# A minibinder against a DUF447 family protein from Methanocella

The target is a DUF447 family protein from Methanocella.

Target sequence: MVSVDDIIKEGITEAIVTTVSKDGVPNAAPMGIIRQGKKYFIRMYADTKTFKNVSDTGYLVANFTDDSRVYAKSAFRDLEPAYFQFDDGMVPPRLKDAAGWAYFRCRVEDAVILEAVSAKIARCCVPTYSRGFGAVIEAAIVGTRLRFYRGDEGIKKIREYEAVVKKCGSPADIEAMRMLKEILGLI

Starting binder: GFKEKLDKIYEELKKQYKKMKKEGPKKDFTLIVEARNSEEPRNAVYLVLKAKKKFPGSVDIRYVPIFLGEKIIRTWIIKLDAKKLKEYLKEEN

In silico complex, binder last:
């Protein structure tokens, strides 16, 4: 039995959050999960599908993936149903290919408060740090916030992260960066 | 198999949608899809998305997970809503 405390450490952990709507349509979006001691929560914008689904159903799954292409796509586009897996014991689905996931019951207050129900690790590996994977994540975040940057400052940041991906990234990271550029109209 | 069952359900929804539009929507039409874990719920989601796209103005879907101990039977209650369709058709005229 895996505890959520073993997966999600103090601070903010990036995850892909999956939910399901009242009419049973899954959704995926990247979000930061905040842990402070024994408390887990997400500062979630009210005008998102994730917030609506959590408000309607009271559950979410935090998915931990090693595939930066899933992060890149989910930040901007709906994932096809093929990405999801419906398991016993969980109301919303998880990502099919997630390396691990945590299932939470939710309570909507100023933030979305998360109560751990269960967690699982599907693929165990030695902890490593991939600068290429991280650069894709950072580029995606800048991409979702381009309207808040002056002039071409946001685009310049994305190009800096692209250089890190070219230097340090896996083939999947390179593909993820190309996907981001296409989505954002930079190619 | 399950996929063939979903195809038959889609064709029945299509048939009933056309009938309701032609004869005037008077009575709701409802089908229930029951899916277990693995790929069945994923395939049911494809049907749900297709129905929402193809039968505008009428579709009302409710997702109901039914817990049988540790197992979940996931149901989609797919309704072609006569009142909604009637209102939808009025706005087009």
């Amino acid at each position: 039995m895996v505890s959520v405390d073993d997966i999600i450490k103090e601070g903010i952990t990036e995850a892909i959050v999956t939910t399901v709507s009242k009419d049973g349509v899954p959704n995926a979006a990247p979000m930061g999960i905040i842990r402070q001691g024994k408390k887990y929560f997400i500062r979630m914008y009210a005008d998102t599908k994730t917030f609506k689904n959590v408000s309607d159903t009271g559950y979410l799954v935090a998915n931990f993936t090693d595939d930066s292409r899933v992060y890149a796509k989910s930040a901007f586009r709906d994932l096809e149903p093929a990405y999801f897996q419906f398991d016993d014991g969980m109301v919303p689905p998880r990502l099919k290919d997630a390396a691990g996931w945590a299932y939470f019951r939710c309570r909507v207050e100023d933030a979305v408060i998360l109560e751990a129900v269960s967690a699982k690790i599907a693929r165990c590996c030695v902890p490593t740090y991939s600068r290429g994977f991280g650069a894709v994540i950072e580029a995606a975040i800048v991409g979702t916030r381009l309207r808040f940057y002056r002039g071409d400052e946001g685009i310049k940041k994305i190009r800096e992260y692209e250089a890190v991906v070219k230097k340090c990234g896996s083939p999947a990271d390179i593909e993820a960066m190309r996907m981001l550029k296409e989505i954002l109209g930079l190619i | 198999g399950f996929k063939e069952k979903l195809d038959k359900i889609y064709e029945e929804l299509k048939k009933q949608y056309k009938k309701m539009k032609k004869e005037g929507p008077k009575k709701d039409f409802t089908l229930i899809v029951e899916a277990r874990n693995s790929e069945e719920p994923r395939n049911a989601v494809y049907l749900v998305l297709k129905a929402k796209k193809k039968f505008p103005g009428s579709v009302d879907i409710r997702y109901v997970p039914i817990f049988l101990g540790e197992k979940i039977i996931r149901t989609w209650i797919i309704k072609l809503d006569a009142k909604k369709l009637k209102e939808y058709l009025k706005e087009e005229n």

All structures and binding changes here come from a model's prediction of each variant's interface, not from measurement.

## The binder's third strand

Consider I72N. Relative to the starting design, the predicted affinity of this variant is sharply lowered. Binder I72, on the third strand, rests against G89 and M90 in a target loop, and with asparagine there the model cannot place the binder reliably. A small polar amide is probably a poor substitute for a branched hydrocarbon against glycine and methionine. The starting design remains the current lead.

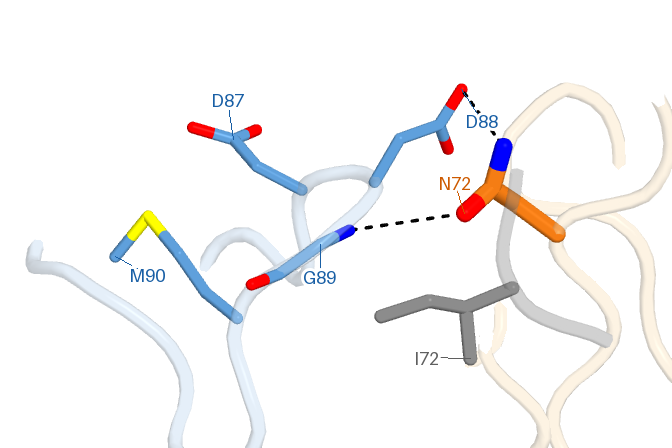
Binder mutation I72N beside target D87, D88, G89 and M90, with the old side chain in gray, the new one in orange and target residues in blue. These views use one predicted model apiece and draw its polar contacts as dashes; some don't hold up in repeat predictions, and the text doesn't count them.

According to the structural model, R74M greatly decreases binding to the target. Binder R74, on the same strand, lies against target F86 and hydrogen bonds to the backbone of D87, M90 and V91. The variant has no convincing bound arrangement and is dropped. Methionine can imitate arginine's aliphatic stem but cannot donate hydrogen bonds, which suggests that the guanidinium group is what holds this loop.

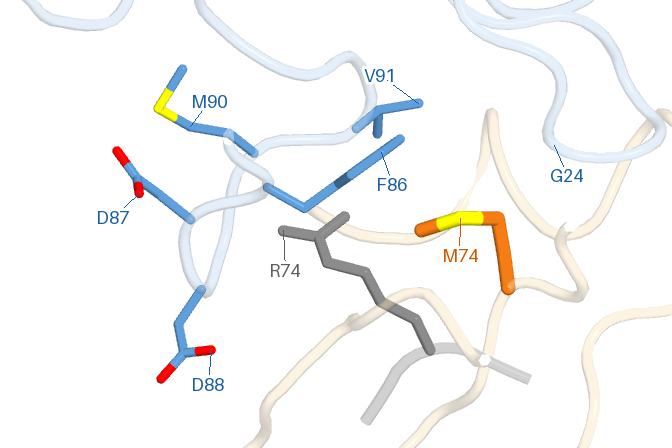
Binder mutation R74M with target G24, F86, D87, D88, M90 and V91.

## The second helix and the strands beside it

Once R42I is introduced, the design becomes a tighter binder in the prediction. Binder R42, on the second helix, touches target P81 and hydrogen bonds to Q85 and the backbone of F84, but it also sits near the like charge of target K96. Isoleucine gives up the hydrogen bonds and settles against P81, F84 and F86, while binder V45 loses its contact with F86. Nonpolar packing and relief from repulsion may both contribute. This variant becomes the current lead.

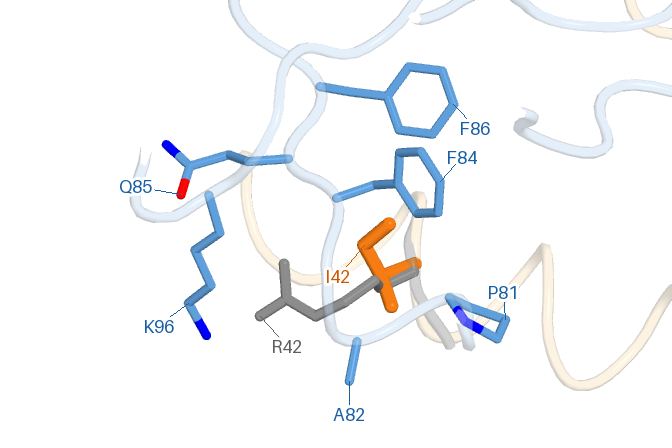
Binder mutation R42I with target P81, A82, F84, Q85, F86 and K96.

With Y63F, predicted binding improves. Binder Y63, on the second strand, covers target V20, D23 and G24, pairs backbone to backbone with K22, and hydrogen bonds to the backbone of V91. Phenylalanine keeps everything except the bond to V91. Elsewhere, binder N37 comes into contact with target D87 and D88, and binder K71 with D88, so removing the hydroxyl may let that loop seat more comfortably. The current lead is now R42I/Y63F.

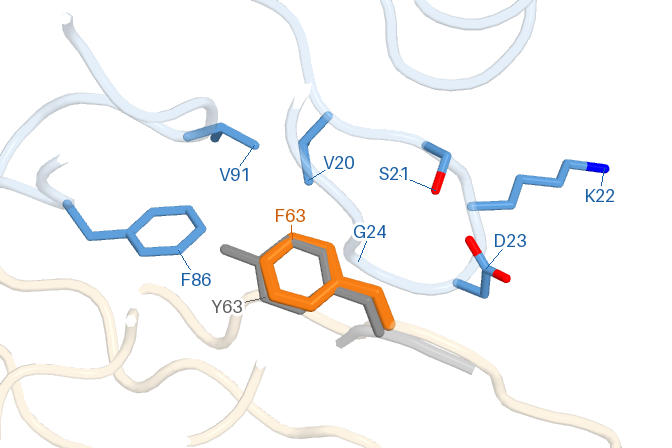
Binder mutation Y63F with target V20 through G24, F86 and V91.

What W76Y does to modelled binding is weaken it. Binder W76, on the third strand, contacts both target G24 and F86 and hydrogen bonds to the G24 backbone. Tyrosine only grazes target D23 and G24, and binder N37 loses touch with target D87 and D88. The smaller ring seems unable to bridge the two target loops as the indole does, and tryptophan stays.

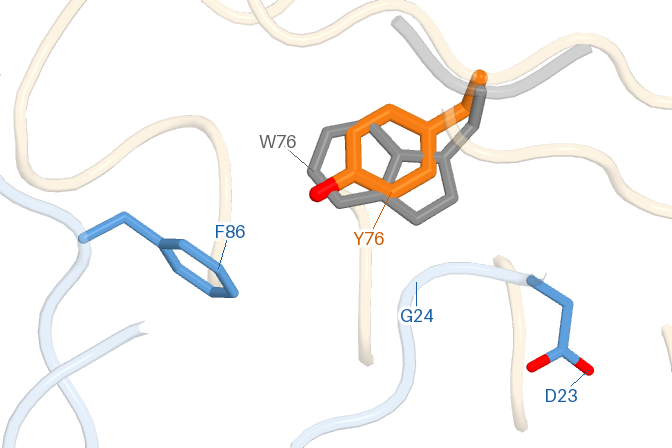
Binder mutation W76Y with target D23, G24 and F86.

Consider Y46E. Against the current lead, computed affinity falls a long way. In this lead, Y46 on the binder's second helix leans on target P81 and hydrogen bonds to the backbone of A82. The glutamate variant yields no trustworthy complex and is set aside. A likely reason is the cost of pulling a carboxylate out of water to lay it against proline and alanine.

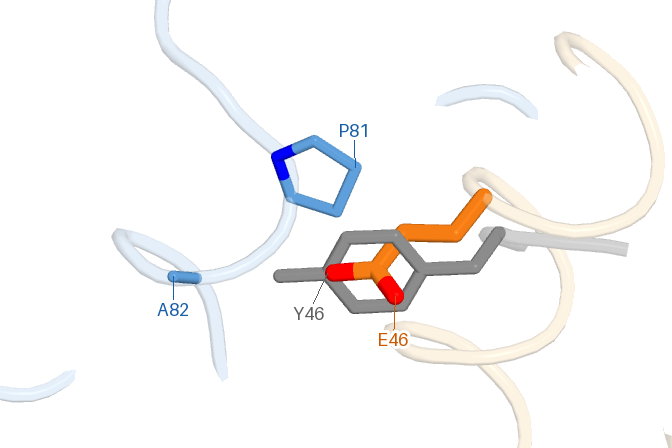
Binder mutation Y46E, laid onto the earlier design's pose, with target P81 and A82.

According to the model, F67P leaves binding essentially unaffected. Binder F67, on the second strand, touches target V91, whereas proline makes no consistent contact with the target. That contact apparently contributes little, and the backbone here seems to tolerate proline. The current lead keeps F67.

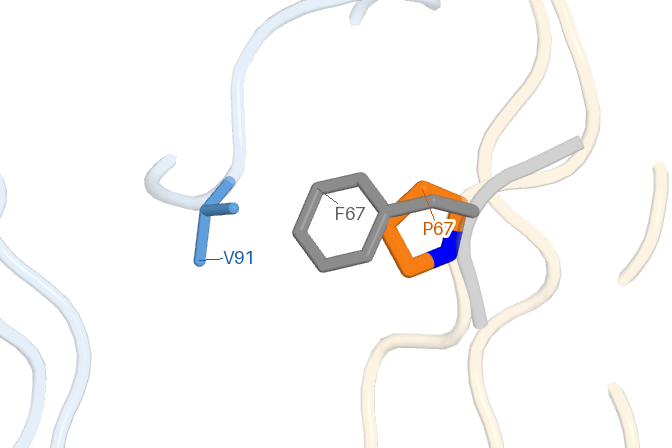
Binder mutation F67P with target V91.

## Around target F86, K22 and P81

Once P41Y is introduced, the binder is predicted to be much weaker. Binder P41, on the second helix, sits against target F86. Tyrosine still touches F86 and also reaches target G24, hydrogen bonding to its backbone, while binder S38 gains contacts with target Q85 and F86. However, binder N37 parts from target D87 and D88, and binder F63 from target V20. The bulky ring may shift the fit enough to outweigh its new contacts, and the mutation is not kept.

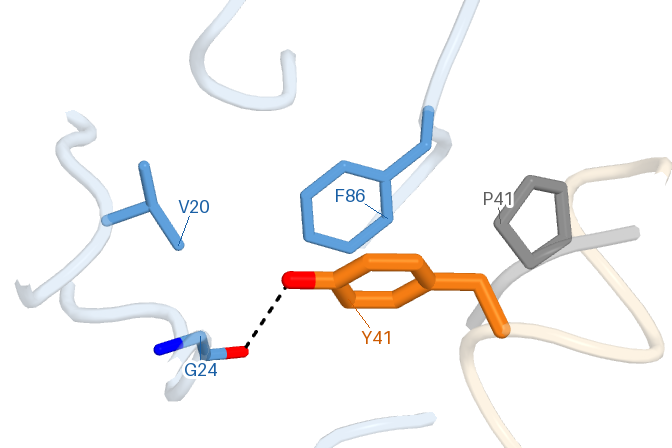
Binder mutation P41Y with target V20, G24 and F86.

With R62Y, computed binding weakens severely. Binder R62, on the second strand, only brushes target K22, yet the tyrosine variant cannot be positioned with any confidence. The contacts do not explain this result. R62 stays.

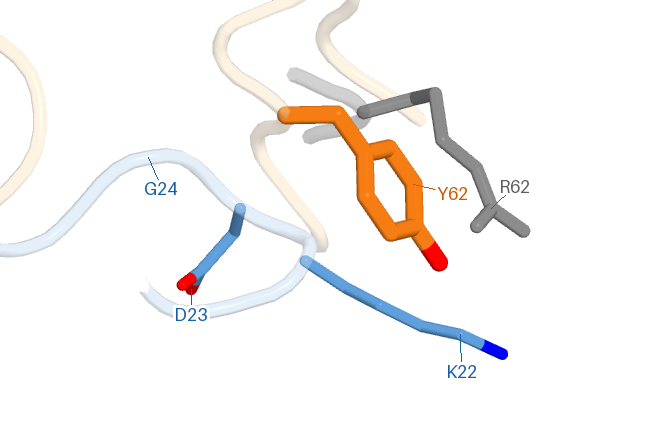
Binder mutation R62Y, laid onto the earlier design's pose, with target K22, D23 and G24.

The predicted effect of P41A is to strengthen binding. Alanine touches target F86 as proline does, and binder S38 and V45 now join it on that ring, with S38 also hydrogen bonding to the F86 backbone. In exchange, binder N37 leaves target D87 and D88, and binder Y46 loses its hydrogen bond to target A82. Taken with P41Y, this suggests that a small, helix-friendly residue lets the helix close around F86. The current lead becomes P41A/R42I/Y63F.

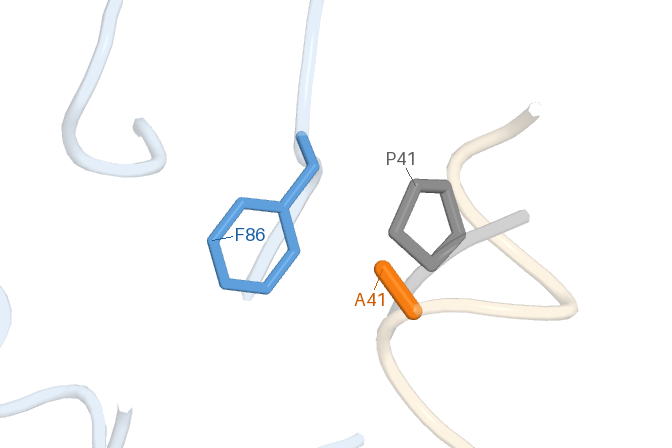
Binder mutation P41A with target F86.

Consider Y46Q. Relative to the current lead, predicted affinity is about the same. Binder Y46 now simply rests on target P81, and glutamine does likewise. An aromatic ring therefore looks dispensable, and charge is the likelier trouble with Y46E, although that mutation was made in a lead that still had the hydrogen bond to target A82. Y46 is retained.

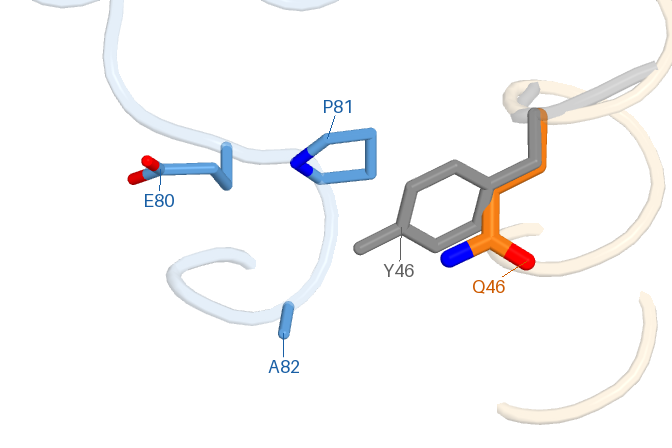
Binder mutation Y46Q with target E80, P81 and A82.

## The binder's strands and their connecting loop

According to the structural model, I61Y decreases binding by a wide margin. Binder I61, on the second strand, lies against target D23, and with tyrosine no dependable binding mode emerges. There may be too little room for a long aromatic side chain beside this target loop. The current lead is unchanged.

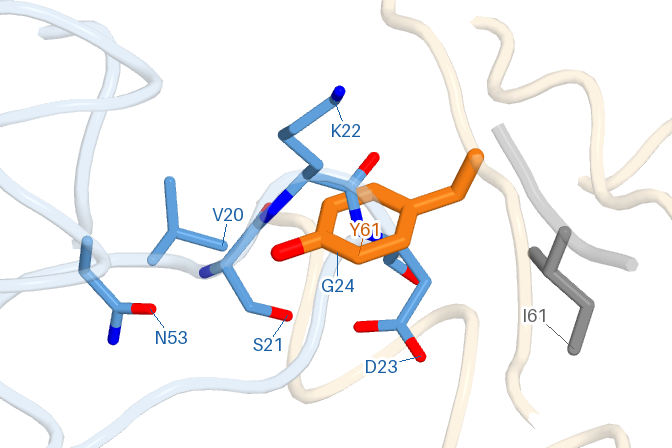
Binder mutation I61Y, laid onto the earlier design's pose, with target V20 through G24 and N53.

Once F63W is introduced, the design is expected to bind far more weakly. Binder F63 fits against target V20, D23 and G24 while its backbone pairs with K22, but tryptophan leaves the model unsure where the binder sits. Since both tyrosine and phenylalanine fit, the site probably has room for a single ring and not for an indole. F63 stays.

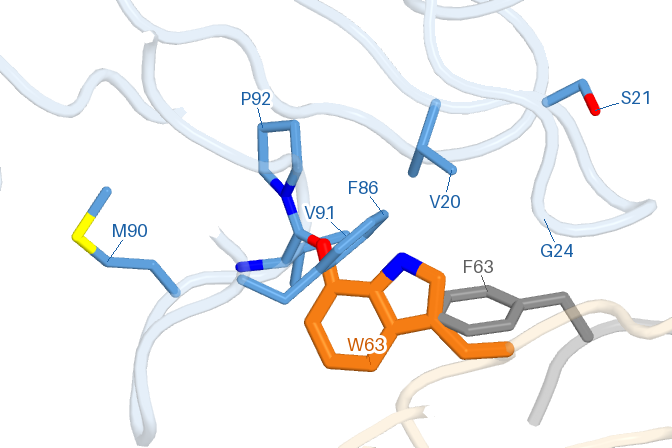
Binder mutation F63W with target V20, S21, G24, F86, M90, V91 and P92.

With E70K, modelled binding drops steeply. Binder E70, in the loop between the second and third strands, makes a backbone-to-backbone hydrogen bond with target G89, and the variant has no well-defined placement. Lysine offers the same backbone atoms, so this contact does not account for the loss. The mutation is left behind.

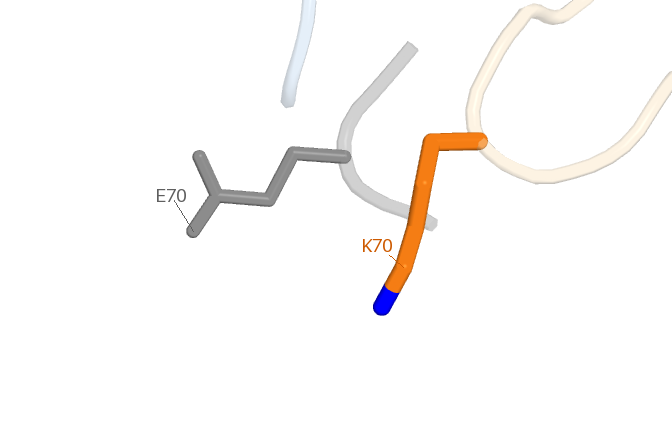
Binder mutation E70K, laid onto the earlier design's pose, with no target residue close enough to be drawn.

What I72R does to predicted binding is weaken it. In the current lead, binder I72 nestles against target G89, M90 and V91, and its backbone hydrogen bonds to D88. Arginine finds no lasting contact, and its neighbours loosen too: binder E70 and R74 lose their hydrogen bonds to target G89 and V91 respectively, and binder K71 leaves target D88. A new contact between binder I66 and target G89 does not compensate. As with I72N, the loop appears to prefer a nonpolar partner, and I72 is kept.

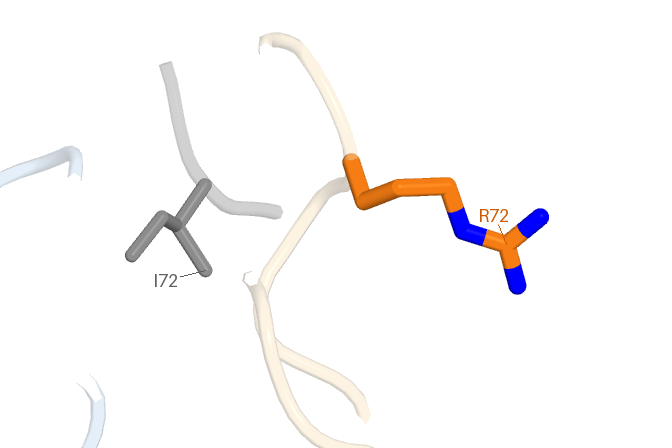
Binder mutation I72R, with the old binder laid onto the new pose and no target residue close enough to be drawn.

## Basic side chains facing the target loops

Consider K52Y. Compared with the current lead, computed affinity is neither appreciably raised nor lowered. Binder K52, on the second helix, forms a salt bridge with target D23, whereas tyrosine lies against D23 and hydrogen bonds to it. Binder Y46 also regains its bond to the target A82 backbone, while binder V45 loses target F86. These exchanges seem to cancel, so a positive charge may be optional here. The current lead keeps K52.

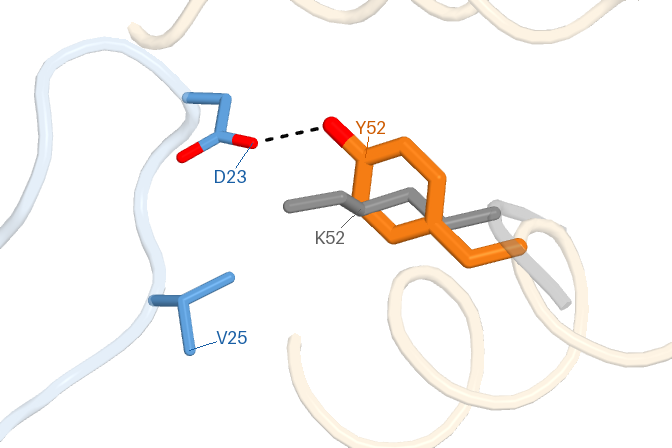
Binder mutation K52Y with target D23 and V25.

According to the model, R74D drastically decreases binding. Binder R74 still lies on target F86 and bonds to the backbone of D87, M90 and V91, and with aspartate no credible complex is found. Aspartate is short, cannot donate hydrogen bonds to backbone carbonyls, and brings negative charge toward target D87 and D88. Together with R74M, this points to a need for arginine's reach combined with its donor groups. R74 stays.

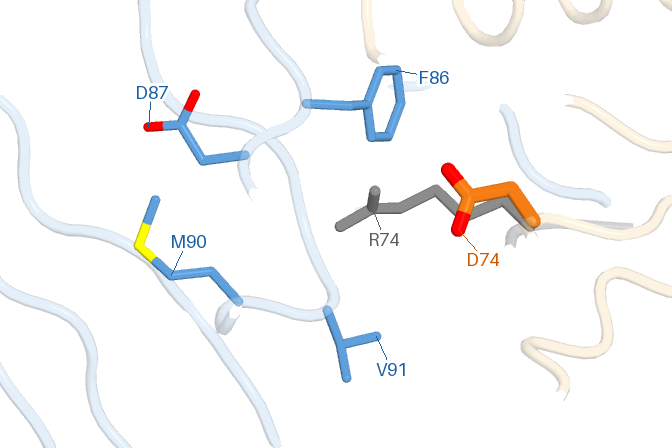
Binder mutation R74D, laid onto the earlier design's pose, with target F86, D87, M90 and V91.

## The whole interface

The best design of the series carries P41A/R42I/Y63F. It is predicted to bind far better than the starting design, and its interface is modelled with confidence.

Final binder: GFKEKLDKIYEELKKQYKKMKKEGPKKDFTLIVEARNSEEAINAVYLVLKAKKKFPGSVDIRFVPIFLGEKIIRTWIIKLDAKKLKEYLKEEN

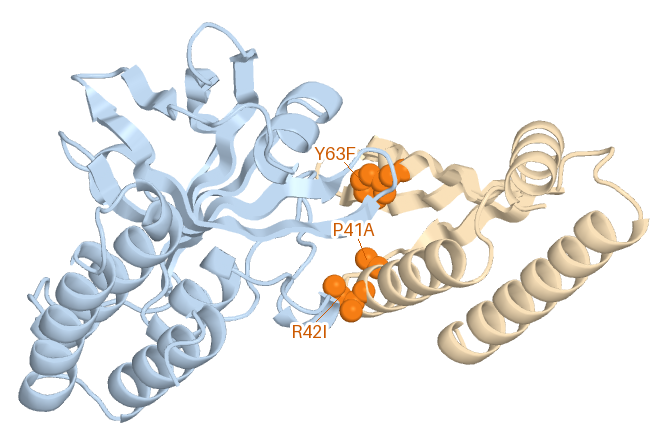
The final complex, with the target in pale blue, the binder in pale orange and the side chains that differ from the start as orange spheres.

The predictions favor a binder that lays a compact nonpolar helix face over target P81, F84 and F86. That means a small residue such as alanine at binder position 41 and isoleucine rather than arginine at 42, with V45 and L49, which were not varied, extending the patch to target P26 and V25. Against the target stretch from V20 to G24, they favor isoleucine at binder position 61, phenylalanine at 63 and tryptophan at 76. The target loop from D87 to V91 is best served by a branched hydrophobic residue at binder position 72 and an arginine at 74 that hydrogen bonds to the loop's backbone.

There is some latitude at binder positions 46, 52 and 67, where glutamine, tyrosine and proline respectively leave predicted binding about the same. The predictions argue against bulkier rings at 41, 61 and 63, a smaller ring at 76, negative charge at 46, polar or charged residues at 72, and replacing R74. They also favor keeping binder R62 and E70, whose tested replacements are costly even though those side chains have little contact with the target.